Reading the interface between a minibinder and an actinomycete regulatory protein

The binder covers a largely helical surface of a regulatory protein from Actinomycetes, where nonpolar side chains lie among charged ones. The structures are models, and every effect on binding is a computed judgment of the modelled interface, not a measurement.

Target sequence: MGPDERERLFDRARECSTTPASWPEADRLWTDVVAAYRDAVRGPGRVDPHDRRQLARALWRHGMLLAARGRAAEGLTPGREAVALFEELNDAARAATGPQRDEALAELITAVLDLAETAYAAGQPTLRMELLDRAVQVGLHTAGPPPNAGPRTREAMGTAYHNQATALLERARTGRSSEADARAAALAASRACELRQRLLDPSRPLSLWEMANTYGIYAQCLVAIGDVDRARMVLDLGNRFAAVLGPAGEQPAAKLRAAAEMLARRQASSRGGRRRFSPPW

Starting binder, 69 residues in four helices: MELSLKEIKKRLREILPDSASDDEIEKAAKGLQELAANGSGPEPIRALFRESDDDPDIAILRFIFRSPF

The predicted pose of the binder on its target:
């Protein structure tokens, strides 16, 4: 299969991935795309770095598609292989230009984050948490503190902290270390807010959406640890961001409503005269 | 409920720094109004992620899969 035919197949698989009705065809196409790029990287001669990158990108997408189709355990294999290839590409980019290096690191972080969610859907919450930590640590180790990172990596780090906060808060609701996990979640959510605030671009509705979504998680974390005054301030900010999005903002708005409900439950417990700690869940 | 362009601009001024220009606010408000005109259901969500400059297929997969984002 020639290079142009591989790229057309890749583009067809991407197109089919955007519509759930086409996902059975996308699954078959990603299998063919992966096979074509494996042949290209294993063939005679020097490996084109583009072909290795496209192989990693195809494996990453195929793993996510399998997870979206309810086959998350099967998605772990291509997802792990994608991460391994992105690690090699990130290592190779150490001598590249700043923008090329930023892109390679951001893709690696994002692939690790998507693998974490595949692991969670496959019933592996411990692996999910390990991968979320790995995404954060890869960013910090390679680029240093976020102000020193390029813009693509800063965006990916914002998502890493947001997803980490979400997972820690979920664990707090069901685990033995409820208070410790809620405090760790609040810290991660605060870091996500800082990054997403600095990256805020009102000409991009997705930027507003992400900001509202992170305020929603942060408000929930703040209620959980009893920082009621800050929770109210964050709720007010988050609701303002969600309000400009209309129907597209429903997911963030739902998180903000959940935070408000948690706050109301905490308030009602106090009116009952109870002095004992009463978590809002 | 659909918001007027005037109301969208008002809400944007409440969340943006005072340094945001009238032209920036106008451009953002028109984009948000167009997004909202897709109605209810999944189409406004898809329109939001189709305007991603990066990987719209990945973003759509994350949204449908219910990734935290």
């Amino acid at each position: 299969m020639g290079p142009d035919e591989r790229e057309r197949l890749f583009d067809r698989a991407r197109e089919c991935s955007t519509t759930p009705a086409s996902w059975p065809e996308a699954d078959r196409l990603w299998t063919d795309v992966v096979a074509a790029y494996r042949d290209a990287v294993r063939g005679p001669g020097r490996v084109d770095p583009h072909d290795r990158r496209q192989l990693a990108r195809a494996l990453w997408r195929h793993g996510m598609l399998l997870a979206a189709r309810g086959r998350a355990a099967e998605g772990l294999t291509p997802g792990r292989e994608a991460v391994a290839l992105f690690e090699e590409l990130n290592d190779a980019a150490r001598a590249a230009t700043g923008p090329q290096r930023d892109e390679a690191l951001a893709e690696l972080i994002t692939a690790v984050l998507d693998l974490a969610e595949t692991a969670y859907a496959a019933g592996q919450p411990t692996l999910r948490m390990e991968l979320l930590d790995r995404a954060v640590q890869v960013g910090l180790h390679t680029a240093g503190p976020p102000p020193n990172a390029g813009p693509r990596t800063r965006e990916a780090m914002g998502t890493a902290y947001h997803n980490q906060a979400t997972a820690l808060l979920e664990r707090a609701r069901t685990g033995r270390s409820s208070e410790a996990d809620a405090r760790a979640a609040a810290l991660a959510a605060s870091r996500a807010c800082e990054l997403r605030q600095r990256l805020l671009d009102p000409s991009r509705p997705l930027s507003l959406w992400e900001m509202a979504n992170t305020y929603g998680i942060y408000a929930q974390c703040l209620v959980a640890i009893g920082d009621v005054d800050r929770a109210r301030m964050v709720l007010d900010l988050g609701n303002r961001f969600a309000a400009v999005l209309g129907p597209a903002g429903e997911q963030p708005a739902a998180k903000l409503r959940a935070a408000a409900e948690m706050l109301a439950r905490r308030q009602a417990s106090s009116r009952g005269g109870r002095r004992r700690f009463s978590p809002p869940w | 409920m659909e918001l007027s362009l005037k109301e969208i601009k008002k809400r944007l001024r409440e969340i943006l720094p005072d340094s945001a220009s009238d032209d920036e606010i106008e451009k953002a408000a028109k984009g948000l109004q167009e997004l909202a005109a897709n109605g209810s259901g999944p189409e406004p969500i898809r329109a939001l992620f189709r305007e991603s400059d990066d990987d719209p297929d990945i973003a759509i997969l994350r949204f449908i899969f219910r990734s935290p984002f």

Each variant is made from the running best and compared with it. Changes are always to binder residues, and the partners they touch belong to the target.

Problem: Ile60, in the binder's fourth helix, rests against the target's Thr18. What does Ile60Leu do?

Solution: Predicted affinity is essentially unchanged, so the starting design stays. Leucine also reaches Thr18, suggesting that either similarly sized nonpolar side chain suits this spot.

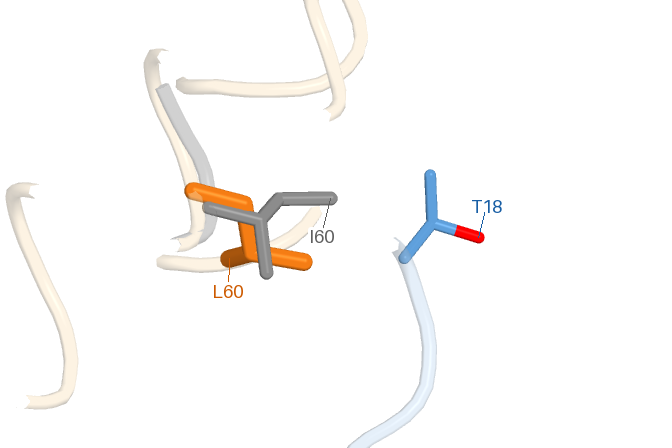
Ile60Leu beside target Thr18, with the old side chain gray, the new one orange and target residues blue. Each close-up shows one of several predicted models, with close polar atoms joined by dashes; the text goes by what most predictions agree on, which may be fewer bonds.

Problem: Ile15 in the first helix touches target Arg240 and Phe241, and Leu35 in the second touches Ala248. How do Ile15Val and Leu35Lys fare together?

Solution: The pair is predicted to weaken binding and is dropped. Val15 keeps the same partners, while Lys35 lies against Pro205 instead. A smaller side chain at 15 or a charge near nonpolar surface at 35 could be responsible.

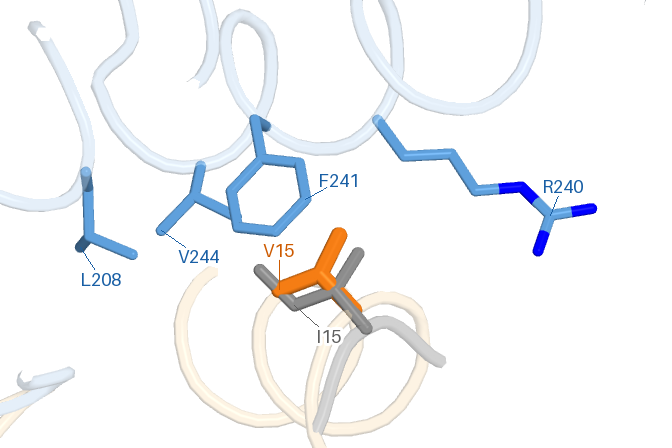
Ile15Val with target Leu208, Arg240, Phe241 and Val244.

Problem: Glu51, in the third helix, only grazes target Pro205. Does Glu51Gln matter?

Solution: The variant ranks about level and is not kept. Glutamine sits more closely against Pro205, but neither that contact nor the lost charge seems to count for much.

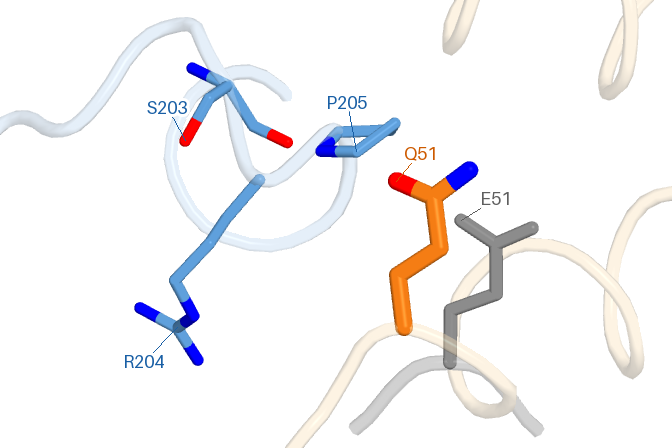
Glu51Gln with target Ser203, Arg204 and Pro205.

Problem: In the first helix, Leu12 brushes target Leu208 and Val244, and Ile15 meets Arg240 and Phe241. In the fourth, Ile58 contacts Trp60, Arg61 and Met64. What follows from Leu12Arg, Ile15Trp and Ile58Val?

Solution: Predicted affinity falls sharply, and the variant is discarded. The binder cannot be placed reliably, so there are no new contacts to read. A charge near nonpolar residues or a crowding tryptophan might disrupt the fit, but no change is isolated.

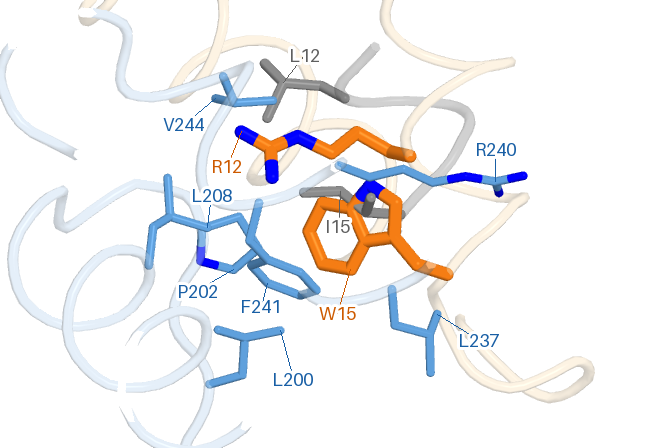
Ile15Trp and Leu12Arg near target Leu208, Arg240, Phe241 and Val244.

Problem: Leu3, in the binder's opening loop, makes glancing contact with target Ala243. What about Leu3Lys?

Solution: The calculation favors it, and it becomes the running best. Lysine hardly touches Ala243 either, so the local contacts do not explain the gain. Elsewhere, binder Lys27 now meets Ser203 and binder Leu48 meets Ala248, while some other contacts disappear.

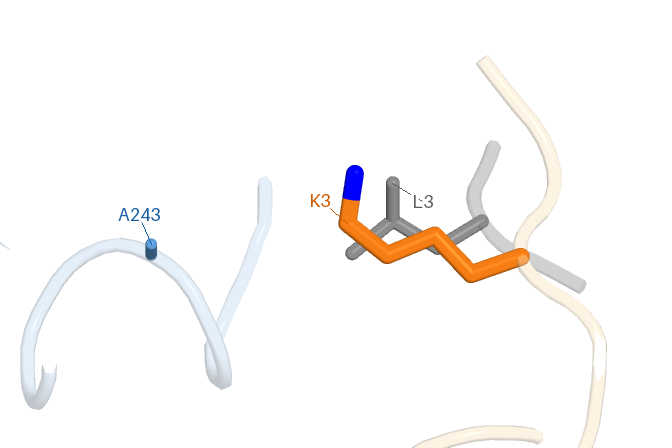
Leu3Lys beside target Ala243.

Problem: Asp53, in the loop before the fourth helix, forms a salt bridge with target Arg204. What is the effect of Asp53Gln?

Solution: The change is expected to hurt, so Asp53 stays. Glutamine finds no lasting partner on the target. The likely cost is the lost attraction to arginine, which a neutral amide cannot replace.

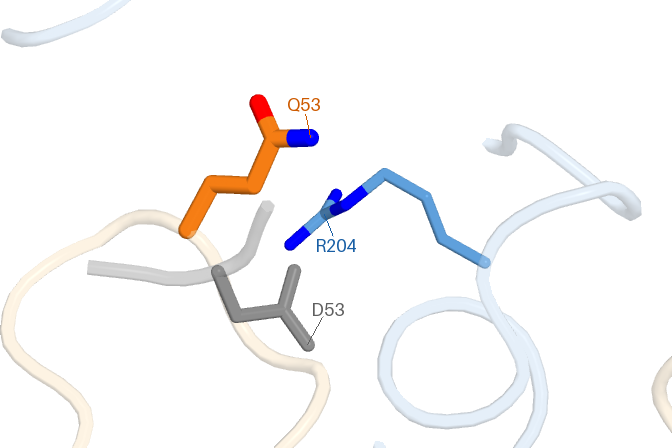
Asp53Gln beside target Arg204.

Problem: Leu32 in the second helix lies against target Leu208 and Val244, Phe49 in the third against Leu206, and Phe65 in the fourth against Ala67 and Ala68. How does a variant with Leu32Phe, Phe49Trp and Phe65Asp rank?

Solution: It ranks far lower and is set aside, with no dependable bound arrangement. Larger rings may crowd the nonpolar patch, and aspartate would get no charge compensation from alanines. Any of these could contribute.

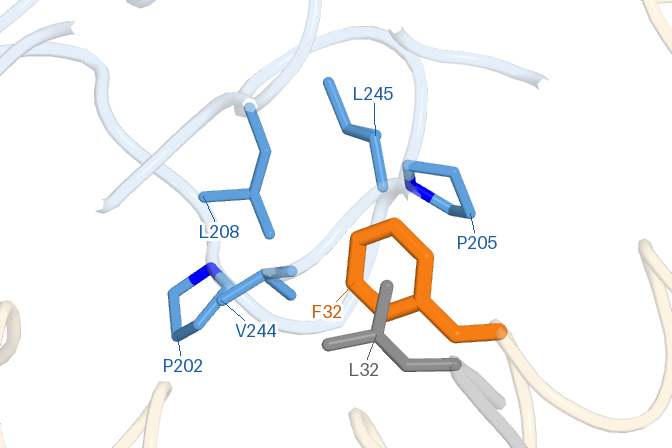
Leu32Phe with target Pro205, Leu208, Val244 and Leu245.

Problem: Ala28 in the second helix touches target Pro202, and Leu48 in the third touches Pro205, Trp209 and Ala248. The terminal Phe69 contacts Glu117, Tyr120 and Thr166. What happens with Ala28Leu, Leu48Phe and Phe69Gln?

Solution: The calculation strongly disfavors the combination, which is abandoned. Where the binder sits becomes uncertain. Extra bulk or the loss of the terminal ring might be the cause, but this variant cannot separate them.

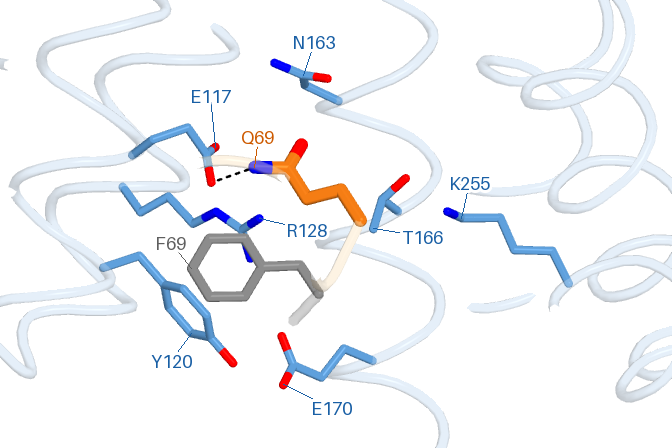
Phe69Gln with target Glu117, Tyr120, Asn163 and Thr166.

Problem: Arg11 in the first helix leans on target Val244, while Leu35 now touches Pro205, Leu245 and Ala248. Do Arg11Gln and Leu35Ile shift the prediction?

Solution: Predicted affinity holds steady, and neither change is carried forward. Gln11 still meets Val244, and Ile35 retains only Pro205. The charge at 11 and the full reach of Leu35 appear dispensable, so losing Ala248 alone probably does not explain the earlier Leu35Lys variant.

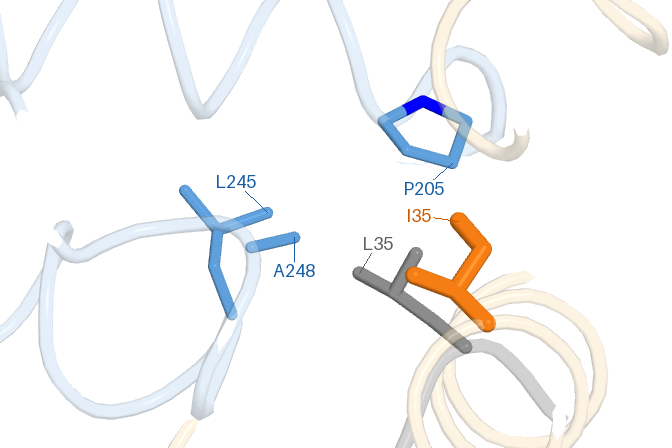
Leu35Ile with target Pro205, Leu245 and Ala248.

Problem: Ala28 touches target Pro202, Glu51 has no consistent partner, and Phe65 covers Ala67 and Ala68. What comes of Ala28Leu, Glu51Ala and Phe65Ile?

Solution: Together they are predicted to strengthen binding, and all enter the running best. Leu28 spans Pro202, Pro205 and Leu208. Ile65 adds Met64 and Glu117 to the alanines, while Ala51 merely skims Ser203 and Pro205. Fuller nonpolar packing is a plausible reason, though the credit cannot be divided. Leu28 is evidently tolerated, which points to its companions in the earlier variant containing it.

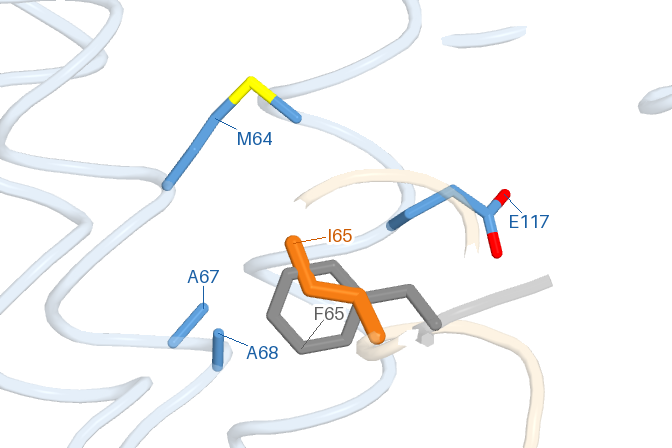
Phe65Ile with target Met64, Ala67, Ala68 and Glu117.

Problem: In the third helix, Ile45 contacts target Trp209, and Arg46 lightly touches Pro20. How do Ile45Met and Arg46Lys compare with the running best?

Solution: Predicted affinity rises, and both are kept. Met45 stays against Trp209, and Lys46 settles beside Thr18. Flexible methionine may fit the tryptophan ring better, or lysine may suit its neighborhood better. Binder Pro68 also regains a backbone hydrogen bond to His162.

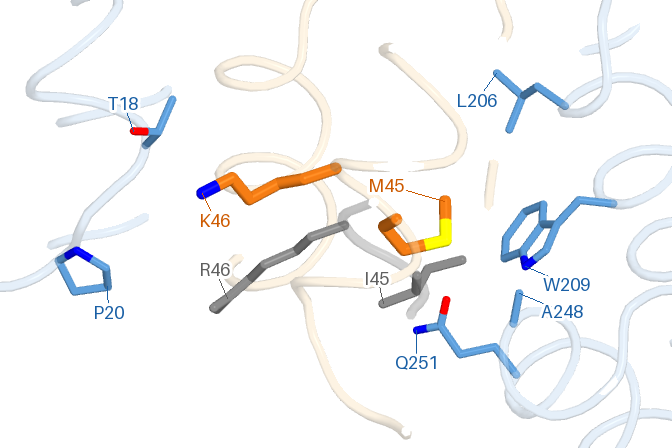
Ile45Met and Arg46Lys with target Thr18, Pro20 and Trp209.

Problem: Glu24 in the second helix touches target Pro202, and Pro44 in the third touches Ala248. What do Glu24Gln and Pro44Ala do?

Solution: The pair is expected to help and joins the running best. Both positions keep their partners. Elsewhere, binder Ala36 reaches Pro247, binder Ser40 reaches Glu250, and binder Lys46 hydrogen-bonds to the backbone of Thr18. Replacing proline may let the helix settle differently, though removing the charge at 24 could also matter.

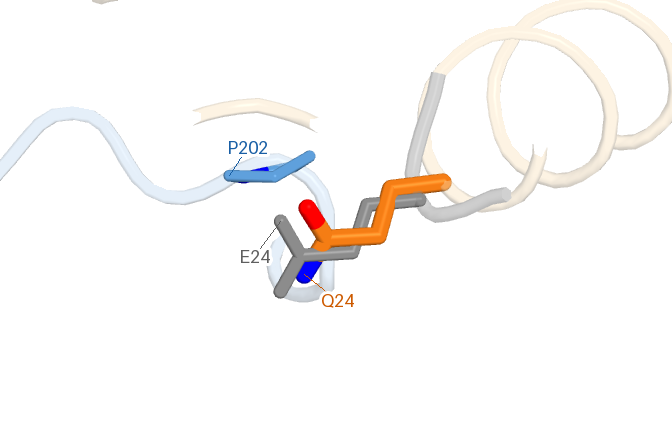
Glu24Gln beside target Pro202.

Problem: Ile58 contacts target Trp60 and Arg61, and Ile65 contacts Ala67 and Ala68. Phe69 now lies on Trp209, its backbone hydrogen-bonded to Asn163 and Arg196. How do Ile58Leu, Ile65Leu and Phe69Gln fare?

Solution: The variant ranks lower and is not adopted. Leu58 adds Met64, but Leu65 loses Ala68. Gln69 leaves Trp209, and its backbone bonds to His162 and Lys255 instead. Both variants containing Phe69Gln lose ground, hinting that the ring matters, although neither tests it alone.

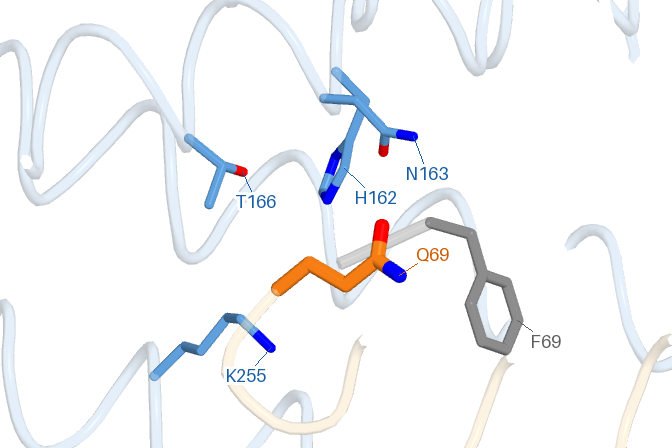
Phe69Gln with target His162, Asn163, Thr166 and Lys255, the old binder laid onto the new pose.

Problem: Asp57 in the fourth helix touches target Arg14 and Ser17 and forms a salt bridge with Arg61. Pro68, in the tail, nestles against Glu117, Asn163 and Thr166, with backbone hydrogen bonds to His162 and Asn213. What results from Asp57Glu and Pro68Arg?

Solution: Binding is predicted to weaken, and the running best stands. Glu57 keeps its partners and adds a salt bridge to Arg14. Arg68 trades proline's contacts for a hydrogen bond to the backbone of Ala68, and binder Phe69 loses its backbone bonds. The displaced tail is the likelier cause, since compact, rigid proline may hold it in place.

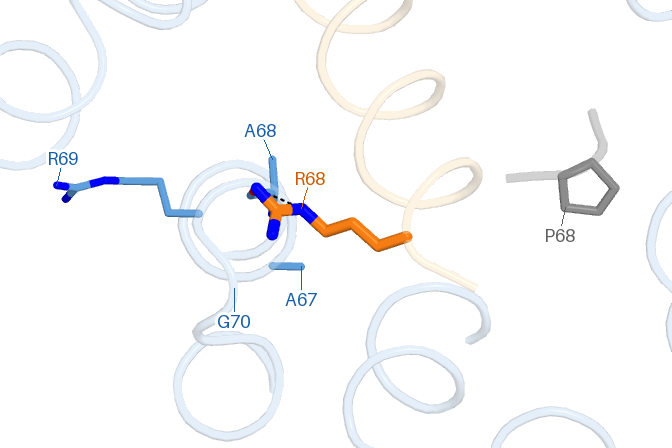
Pro68Arg with target Ala67, Ala68, Arg69 and Gly70, the old binder laid onto the new pose.

The best design overall carries Leu3Lys, Glu24Gln, Ala28Leu, Pro44Ala, Ile45Met, Arg46Lys, Glu51Ala and Phe65Ile. It ranks far above the start, and its interface is predicted with confidence.

Final binder: MEKSLKEIKKRLREILPDSASDDQIEKLAKGLQELAANGSGPEAMKALFRASDDDPDIAILRFIIRSPF

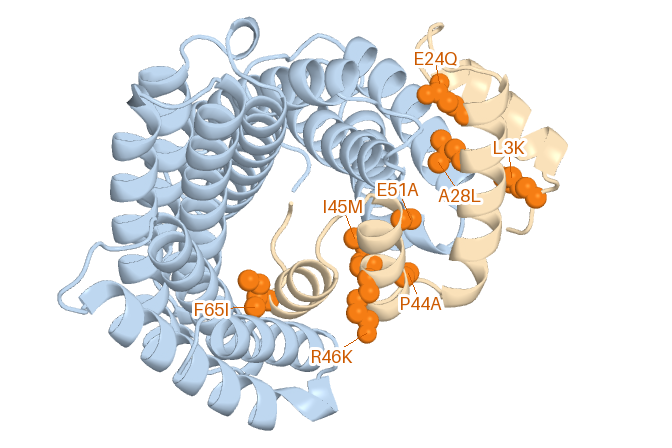
The whole final complex, with the target pale blue, the binder pale orange and side chains that differ from the start as orange spheres.

For this target, the predictions favor nonpolar coverage of two regions. Around target Pro202, Pro205, Leu206, Leu208, Trp209, Phe241 and Val244, the binder supplies aliphatic side chains at 12, 15, 28, 32, 45 and 48, plus Phe49. Around target Trp23, Trp60, Met64, Ala67 and Ala68, it supplies isoleucine or leucine at 58, 60, 61, 64 and 65.

Among charged contacts, the favored design sets binder Asp55 and Asp57 by target Arg14 and Arg61, and binder Arg62 by Asp114. Binder Asp53 is worth keeping, although its salt bridge is not evident in the final model. The tail does best with Pro68 and Phe69, whose backbones bond to target His162, Asn163, Arg196 and Asn213. The predictions lean against replacing that tail, putting charges on the nonpolar patches, or enlarging binder positions 15, 32, 48 and 49 with bigger aromatic rings, though each of these cautions rests on changes made in combination.